# A nanobody against a strand and its neighbouring helices in a fungal methyltransferase

The site on protein-L-isoaspartate O-methyltransferase from Hortaea werneckii posed a mixed chemical problem. A strand offered backbone groups that needed hydrogen-bond partners, while the helices and loops around it presented both hydrophobic and polar side chains. The starting nanobody met this surface mainly through its CDR3 loop.

Target sequence: MAWRSSGSSNQALIENLASNGLITQPRVKQAMLGVDRAHYAPAAPYQDSPQPIGHRATISAPHMHAAACESLLPYLNPGARVLDIGSGSGYLTHVLAELVKPGGKVIGVEHISPLVELATRNTGRSEEGRALLESGGLKYVKGDGRLGWKEDGPYDAIHVGAAAEGHNQVLVEQLKAPGR

Starting nanobody: EVQLLESGGGLVQPGGSLRLSCAASGRTFSDYPIGWFRQAPGKGREFVATISRSGDSTYYGDSVKGRFTISRDNSKNTAYLQMNSLRAEDTAVYYCAAIVAMILVAGQVIPTAYWGQGTQVTVSS

This is the structural model for those sequences.
Amino acid sequence: MAWRSSGSSNQALIENLASNGLITQPRVKQAMLGVDRAHYAPAAPYQDSPQPIGHRATISAPHMHAAACESLLPYLNPGARVLDIGSGSGYLTHVLAELVKPGGKVIGVEHISPLVELATRNTGRSEEGRALLESGGLKYVKGDGRLGWKEDGPYDAIHVGAAAEGHNQVLVEQLKAPGR
Amino acid sequence: EVQLLESGGGLVQPGGSLRLSCAASGRTFSDYPIGWFRQAPGKGREFVATISRSGDSTYYGDSVKGRFTISRDNSKNTAYLQMNSLRAEDTAVYYCAAIVAMILVAGQVIPTAYWGQGTQVTVSS
């Protein structure tokens, strides 16, 4: 049960995730410390559980965000390009954008304008988030997740949230080819 | 938030069949796509199959296409993997996963998921 990692602040939550072995990489810890979950989750933001965010969408539990970051990290060199299908609140999209600095780019795709607007507003609540939006290091777009986002590809990695029914060959074709 | 328990593994001869089950406890089984993954000794986890939340869409790894079938029964909080025409290279611990996200990289699919504890499948003459 992941509820053991809940905290009274973003710092307490992230420290608890680390002490419970759910964050093992210093880069992941620093990125998650730098993105305040309260900007993205409307109620009980530091509980280690999923939360509704409106529009029939959910922000995943903090321990699941940590797991995604840990799994993605070998592919997230500085300068990496990442596609985040089903960006939702924008929380993970922002964390990934911090991880690929300097020179990286993360595209968050959502299927309806209200979710794109929500993620943009949430990200705009911090100086770091506003800087990423202004520089183009993070970009939210409206689109059909099954089609990916070819315009800004190819990508080093694509993250597909379970609510985004986009597991298909179109996405695979937008990955960078291995080798020459 | 969801607990998974695999069953149905065992020893089987090449060419044989097994049916794995993945029983869920807790609420919200129907909120998750379900996947099967396997891990042979000394190797990483390999994607086997996924099924959408409703059961309408399935996807299979190349090594198992045409031999394995994933299904689910949301009324019983259970997913299944029917394995036919089994081969020695299918020997592995098979894990059920309630999928939160899928990470796609060149040549690999890496889930973020709640995992079962696994069930051993051994294909040997």

All structures and changes in binding described here were computed, with nothing measured at the bench. Residues are numbered sequentially along each chain, not by an antibody scheme. Each trial edited the binder and was compared with the parent sequence, the best design up to that point.

## Trial 1: p.Met102Ile

Binder Met102 made a backbone hydrogen bond with target Val160. Changing it to isoleucine left predicted binding about the same, and the edit was not kept. The bond persisted, as suits an interaction that uses no side-chain atoms.

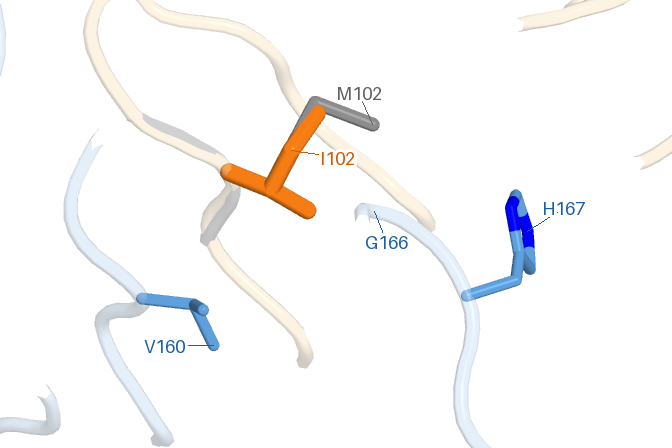
The p.Met102Ile edit, with the old side chain in gray, the new one in orange, and target Val160, Gly166 and His167 in blue. These views use one predicted model apiece and draw its polar contacts as dashes; only those that persist from model to model count as bonds in the text.

## Trial 2: p.Ala106Pro, p.Val109Ile and p.Thr112Asn

Binder Ala106 rested on target Pro178 and binder Thr112 on target Ala68, while binder Val109 had no steady partner. Together, the edits were predicted to improve binding, and all three entered the parent sequence.

Pro106 stayed on target Pro178, Ile109 reached target His167, and Asn112 added a hydrogen bond to the backbone of target Met64 while still touching Ala68. Either new contact could have helped, as could stiffening of the loop by proline; this trial did not separate them.

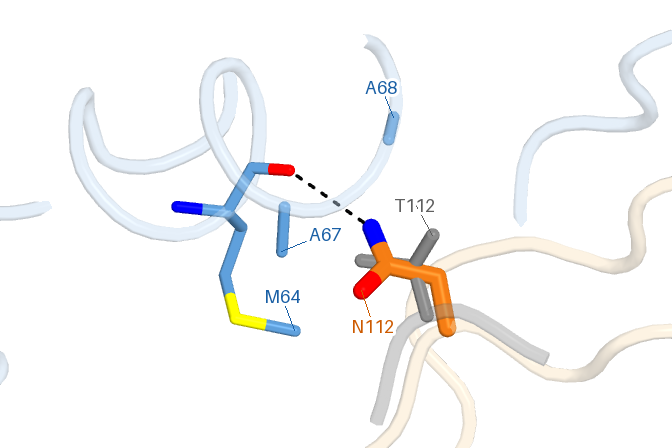
The p.Thr112Asn edit beside target Met64, Ala67 and Ala68.

## Trial 3: p.Ile103Val

Binder Ile103 lay against Leu72 in a target helix. Shortening it to valine made no clear difference to predicted binding, so isoleucine stayed. Valine still reached Leu72, suggesting that the extra carbon was dispensable.

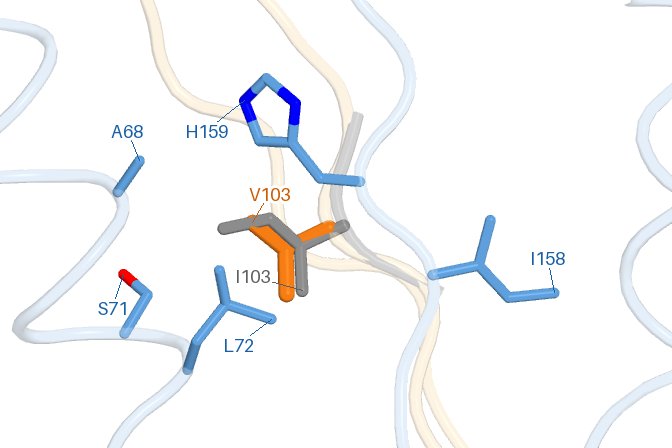
The p.Ile103Val edit among target Ala68, Ser71, Leu72, Ile158 and His159.

## Trial 4: p.Ile110Leu

Binder Ile110 only grazed target Ser71 and Tyr75. Leucine was expected neither to help nor to hurt, and was not adopted. Its contact was just as faint, so branching probably mattered little at this fringe position.

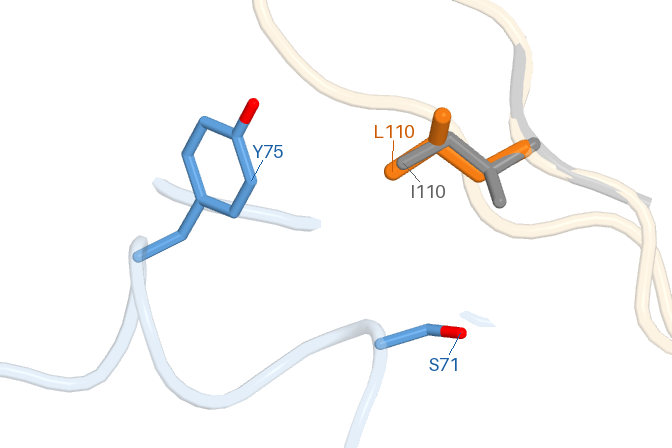
The p.Ile110Leu edit near target Ser71 and Tyr75.

## Trial 5: p.Val100Arg, p.Leu104Met and p.Ile110Tyr

Binder Val100 touched target Met64 and paired its backbone with target Ala162. Binder Leu104 bonded to the backbone of target Ile158 and nestled among Ile158, Val160 and Leu171, while binder Ile110 sat at the fringe. Predicted binding was far weaker with these edits, and they were dropped.

The backbone bonds survived, but the Met104 side chain retained only target Leu171. Arg100 still touched target Met64, and Tyr110 merely brushed target Tyr75. Poorer packing at 104 or a charge beside methionine may have contributed.

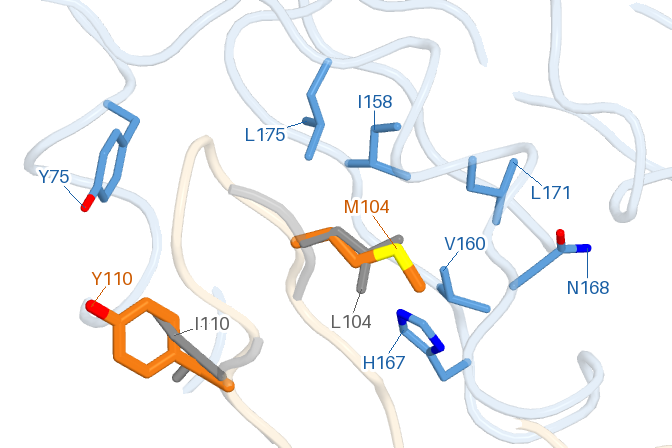
The p.Leu104Met and p.Ile110Tyr edits with target Tyr75, Ile158, Val160 and Leu171.

## Trial 6: p.Leu104Phe, p.Pro106Ala and p.Ile110Gly

In the parent sequence, Leu104 occupied the target's hydrophobic patch, Pro106 lay on target Pro178, and Ile110 made only glancing contact. This combination was predicted to impair binding and was set aside.

Phe104 reached further, to target Asn168, Val172 and Leu175, but Ala106 left target Pro178 and Gly110 had no steady contact. Removing proline and adding glycine may have loosened the loop, although a poor fit of phenylalanine could not be excluded.

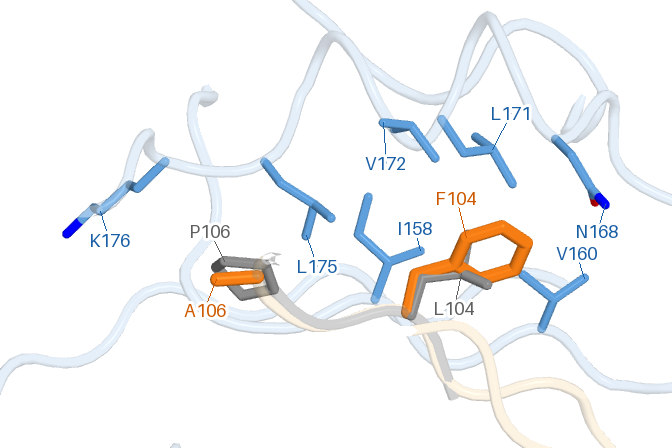
The p.Leu104Phe and p.Pro106Ala edits with target Ile158, Val160, Leu171, Leu175 and Lys176.

## Trial 7: p.Met102Trp

Binder Met102 still engaged target Val160 only through its backbone. With tryptophan here, predicted binding was stronger, and the edit was carried forward.

Trp102 kept the backbone bond and also settled against Gly166 and His167 in a target loop. Glycine leaves its backbone exposed, and the broad, flat indole probably covered surface that methionine and isoleucine had left unused.

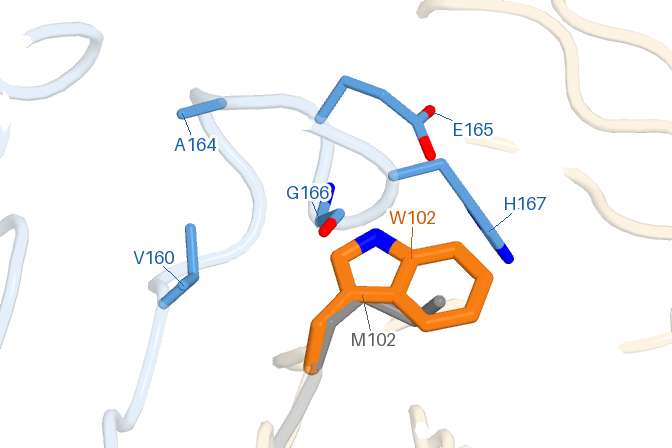
The p.Met102Trp edit beside target Val160, Gly166 and His167.

## Trial 8: p.Trp102Pro

Binder Trp102 linked target Val160 with the loop at Gly166 and His167. Proline was expected to hurt binding greatly, so tryptophan remained.

The loop contacts disappeared, although a backbone bond to Val160 survived. Proline lacks an amide hydrogen and restricts backbone angles, so it may also have strained the strand pairing.

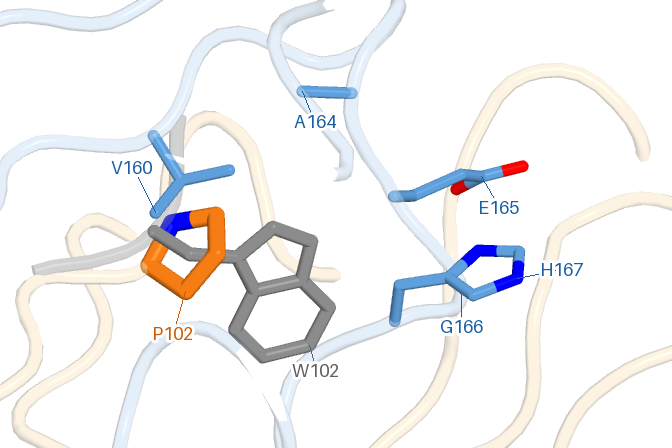
The p.Trp102Pro edit with target Val160 and the loop from Ala164 to His167.

## Trial 9: p.Val105Ala

Binder Val105 sat against target Tyr75 and Ala157. Trimming it to alanine left predicted binding essentially unchanged, and the parent sequence stood. Ala105 kept Tyr75 but lost Ala157, which suggested that the latter contact contributed little.

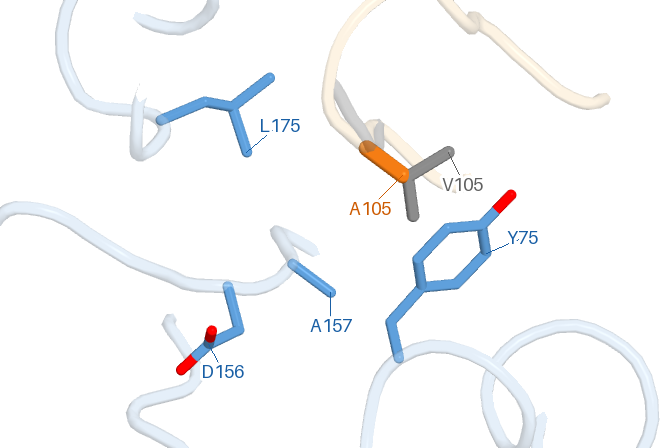
The p.Val105Ala edit near target Tyr75, Asp156 and Ala157.

## Trial 10: p.Val105Trp

The same binder valine, next to target Tyr75 and Ala157, became tryptophan. The edit was predicted to impair binding severely and was discarded.

Trp105 touched Tyr75, but binder Ile103 and Asn112 both lost target Ala68, and binder Leu104 lost target Val160. The ring was probably too bulky and displaced neighbouring parts of CDR3.

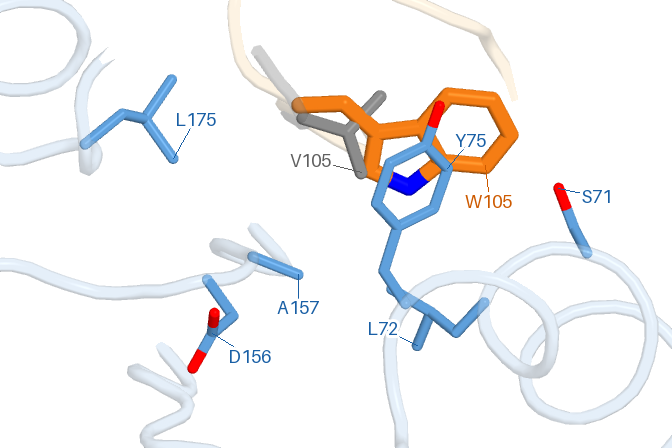
The p.Val105Trp edit among target Ser71, Leu72, Tyr75 and Ala157.

## Trial 11: p.Val100Leu, p.Ala101Glu and p.Trp102Met

Binder Val100 contacted target Met64, binder Ala101 lay on target His159, and binder Trp102 covered target Gly166 and His167. Predicted binding fell sharply, and none of the edits was kept.

Leu100 preserved valine's contacts, while Met102 gave up the target loop. Glu101 hydrogen-bonded to His159 and pressed on target Met64 and Gly161. Confining a carboxylate there may have cost more than its bond returned, adding to the loss of the indole.

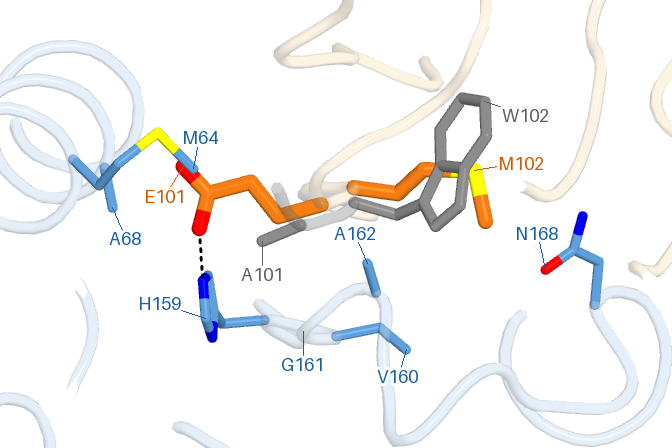
The p.Trp102Met and p.Ala101Glu edits with target Met64, His159, Val160 and Gly161.

## Trial 12: p.Val100Pro, p.Ala101Gly and p.Tyr114Phe

Binder Val100 and Ala101 touched target Met64 and His159, respectively. Binder Tyr114 lay on target His63 and Met64 and hydrogen-bonded to His63. These edits were expected to hurt badly, leaving the parent sequence in place.

Pro100 kept valine's contacts, but Gly101 lost His159. Phe114 retained the ring packing and touched target Trp3, without the hydrogen bond. Those losses, or altered backbone preferences from adjacent proline and glycine, could explain the result.

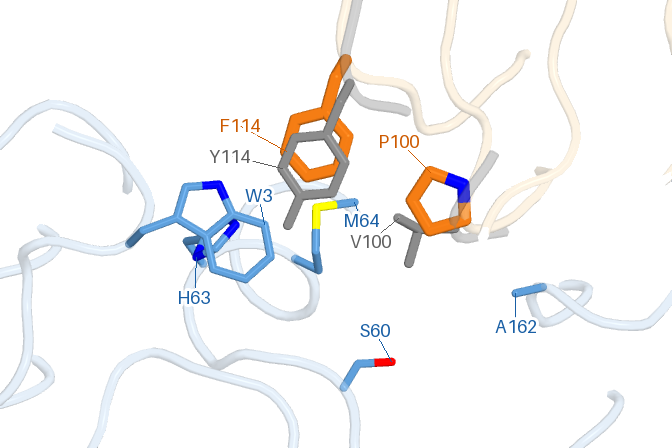
The p.Val100Pro and p.Tyr114Phe edits with target Trp3, His63, Met64 and Ala162.

## Trial 13: p.Tyr59His, p.Val105Arg and p.Ala113Leu

Binder Tyr59, in CDR2, skimmed target Glu165 and His167. Binder Val105 contacted target Tyr75 and Ala157, and binder Ala113 scarcely reached target Met64. The variant had much weaker predicted binding and was not retained.

His59 had no steady contact, and Leu113 remained marginal. Arg105 kept Tyr75 and bonded to the backbone of target Ser71, but lost Ala157, while binder Tyr114 lost its bond to target His63. Crowding at 105 was plausible, as with tryptophan, though that edit was not isolated.

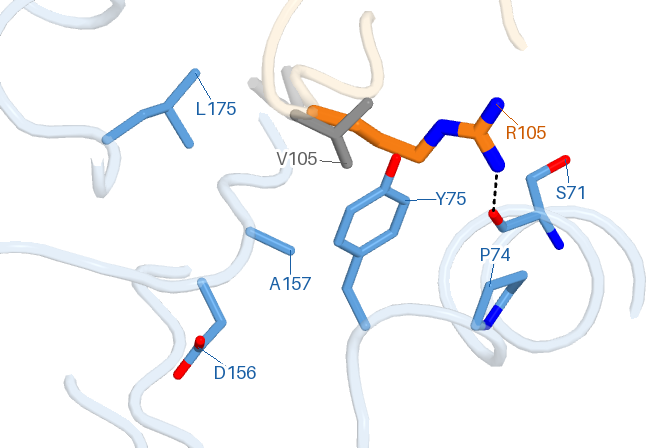
The p.Val105Arg edit near target Ser71, Tyr75 and Ala157.

## Trial 14: p.Asn112Thr

Binder Asn112 hydrogen-bonded to the backbone of target Met64 and touched target Ala68. Restoring the original threonine was predicted to impair binding, so asparagine stayed.

Thr112 lay against Met64 without the bond. The longer amide probably reached a backbone group that threonine could not, supporting a role for Asn112 in the gain of trial 2.

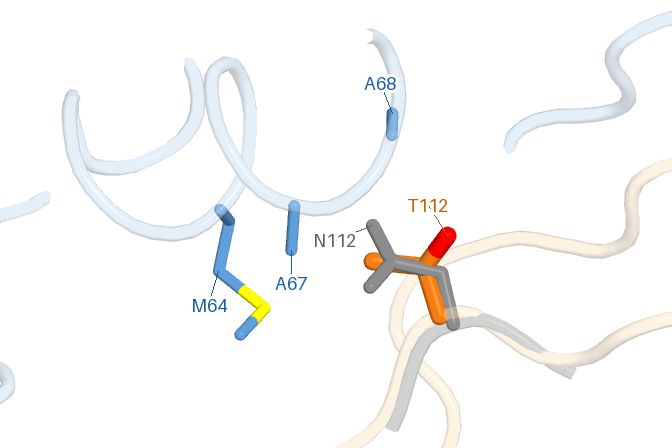
The p.Asn112Thr edit beside target Met64, Ala67 and Ala68.

## Trial 15: p.Val100Leu

Binder Val100 touched target Met64 and shared a backbone bond with target Ala162. Predicted binding held steady with leucine, which was not adopted. Both interactions remained, suggesting that the drop in trial 11 came mainly from its other edits.

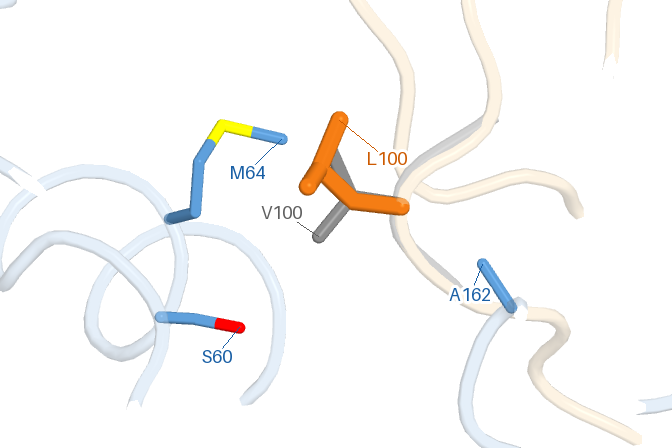
The p.Val100Leu edit with target Ser60, Met64 and Ala162.

## Trial 16: p.Val105Leu, p.Ile109Gln and p.Asn112Tyr

Binder Val105 met target Tyr75 and Ala157, binder Ile109 met target His167, and binder Asn112 engaged target Met64 and Ala68. The combination was expected to hurt binding severely and was rejected.

The variant could not be placed reliably on the target, so no contacts could explain the outcome. Extra bulk at 105 and loss of the amide at 112 were only possibilities.

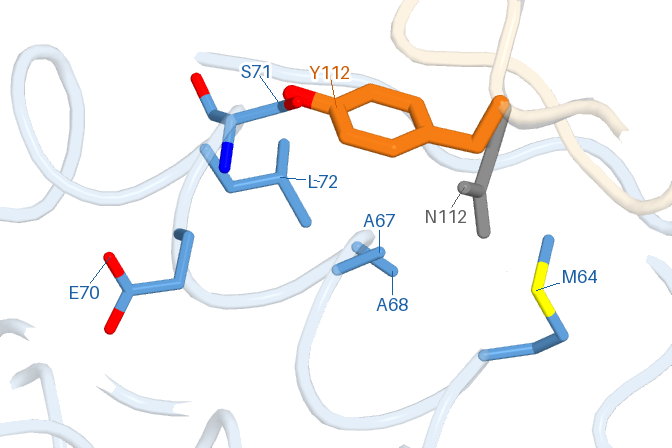
The p.Asn112Tyr edit, with the variant laid onto the parent sequence's pose, near target Met64, Ala68 and Ser71.

## Trial 17: p.Trp102Ala

Binder Trp102 covered target Gly166 and His167 while pairing with target Val160. Cutting it back to alanine weakened predicted binding, and tryptophan was retained. Ala102 kept the backbone bond but lost the loop contacts, consistent with a contribution from the indole itself.

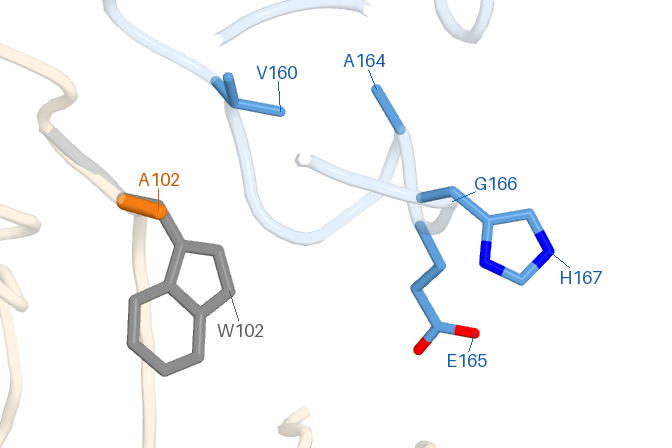
The p.Trp102Ala edit beside target Val160, Gly166 and His167.

## Trial 18: p.Trp102Leu, p.Ile109Val and p.Asn112Thr

Binder Trp102 lay on target Gly166 and His167, binder Ile109 also touched His167, and binder Asn112 bonded to target Met64. These edits were predicted to impair binding greatly and were not carried forward.

Leu102 and Val109 kept the same partners, while Thr112 again lacked the hydrogen bond. The drop exceeded that from p.Asn112Thr alone, which the contacts did not readily explain. The smaller side chains may have covered the target loop less well.

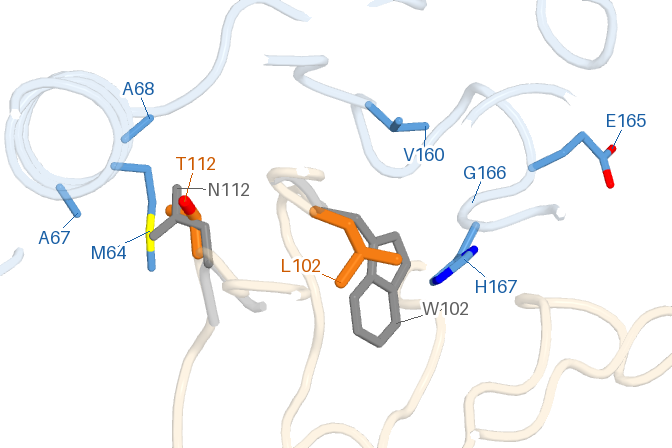
The p.Trp102Leu and p.Asn112Thr edits with target Met64, Ala68, Val160, Gly166 and His167.

## The design with p.Met102Trp, p.Ala106Pro, p.Val109Ile and p.Thr112Asn

The best design came from trial 7 and included the edits of trial 2. Its predicted binding was far stronger than that of the starting nanobody, and its interface was modelled with confidence.

Final nanobody: EVQLLESGGGLVQPGGSLRLSCAASGRTFSDYPIGWFRQAPGKGREFVATISRSGDSTYYGDSVKGRFTISRDNSKNTAYLQMNSLRAEDTAVYYCAAIVAWILVPGQIIPNAYWGQGTQVTVSS

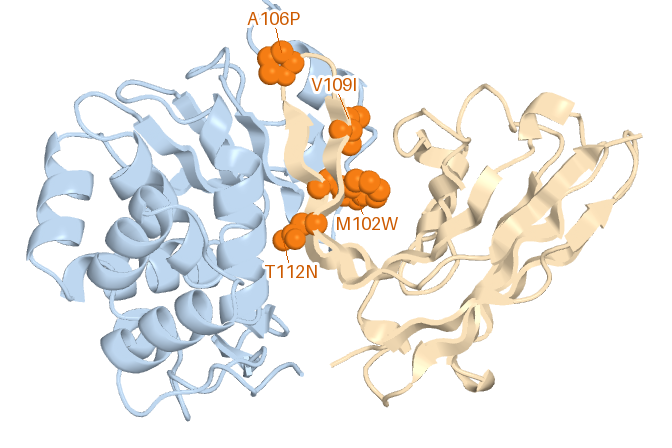
The whole final complex, with the target in pale blue, the binder in pale orange, and side chains that differ from the start as orange spheres.

## What this target wants from a binder

The predictions favored a CDR3 whose backbone at 100, 102 and 104 paired with target Ala162, Val160 and Ile158. The best-supported side-chain choices were tryptophan at binder 102, covering target Gly166 and His167, and asparagine at binder 112, bonding to the backbone of target Met64.

Aliphatic residues suited the nearby binder positions: valine or leucine at 100, isoleucine or valine at 103, and the small valine or alanine at 105. Peripheral position 110 accepted isoleucine or leucine. The favored binder also had Ala101 on target His159, Leu104 in the hydrophobic patch around target Leu171, Pro106 on target Pro178, Ile109 on target His167 and Tyr114 bonded to target His63, although none of these was tested alone.

The predictions disfavored proline or alanine at binder 102, tryptophan at 105 and threonine at 112. Charged residues at 100, 101 or 105 and new glycines in CDR3 also warranted caution, though they appeared only alongside other edits.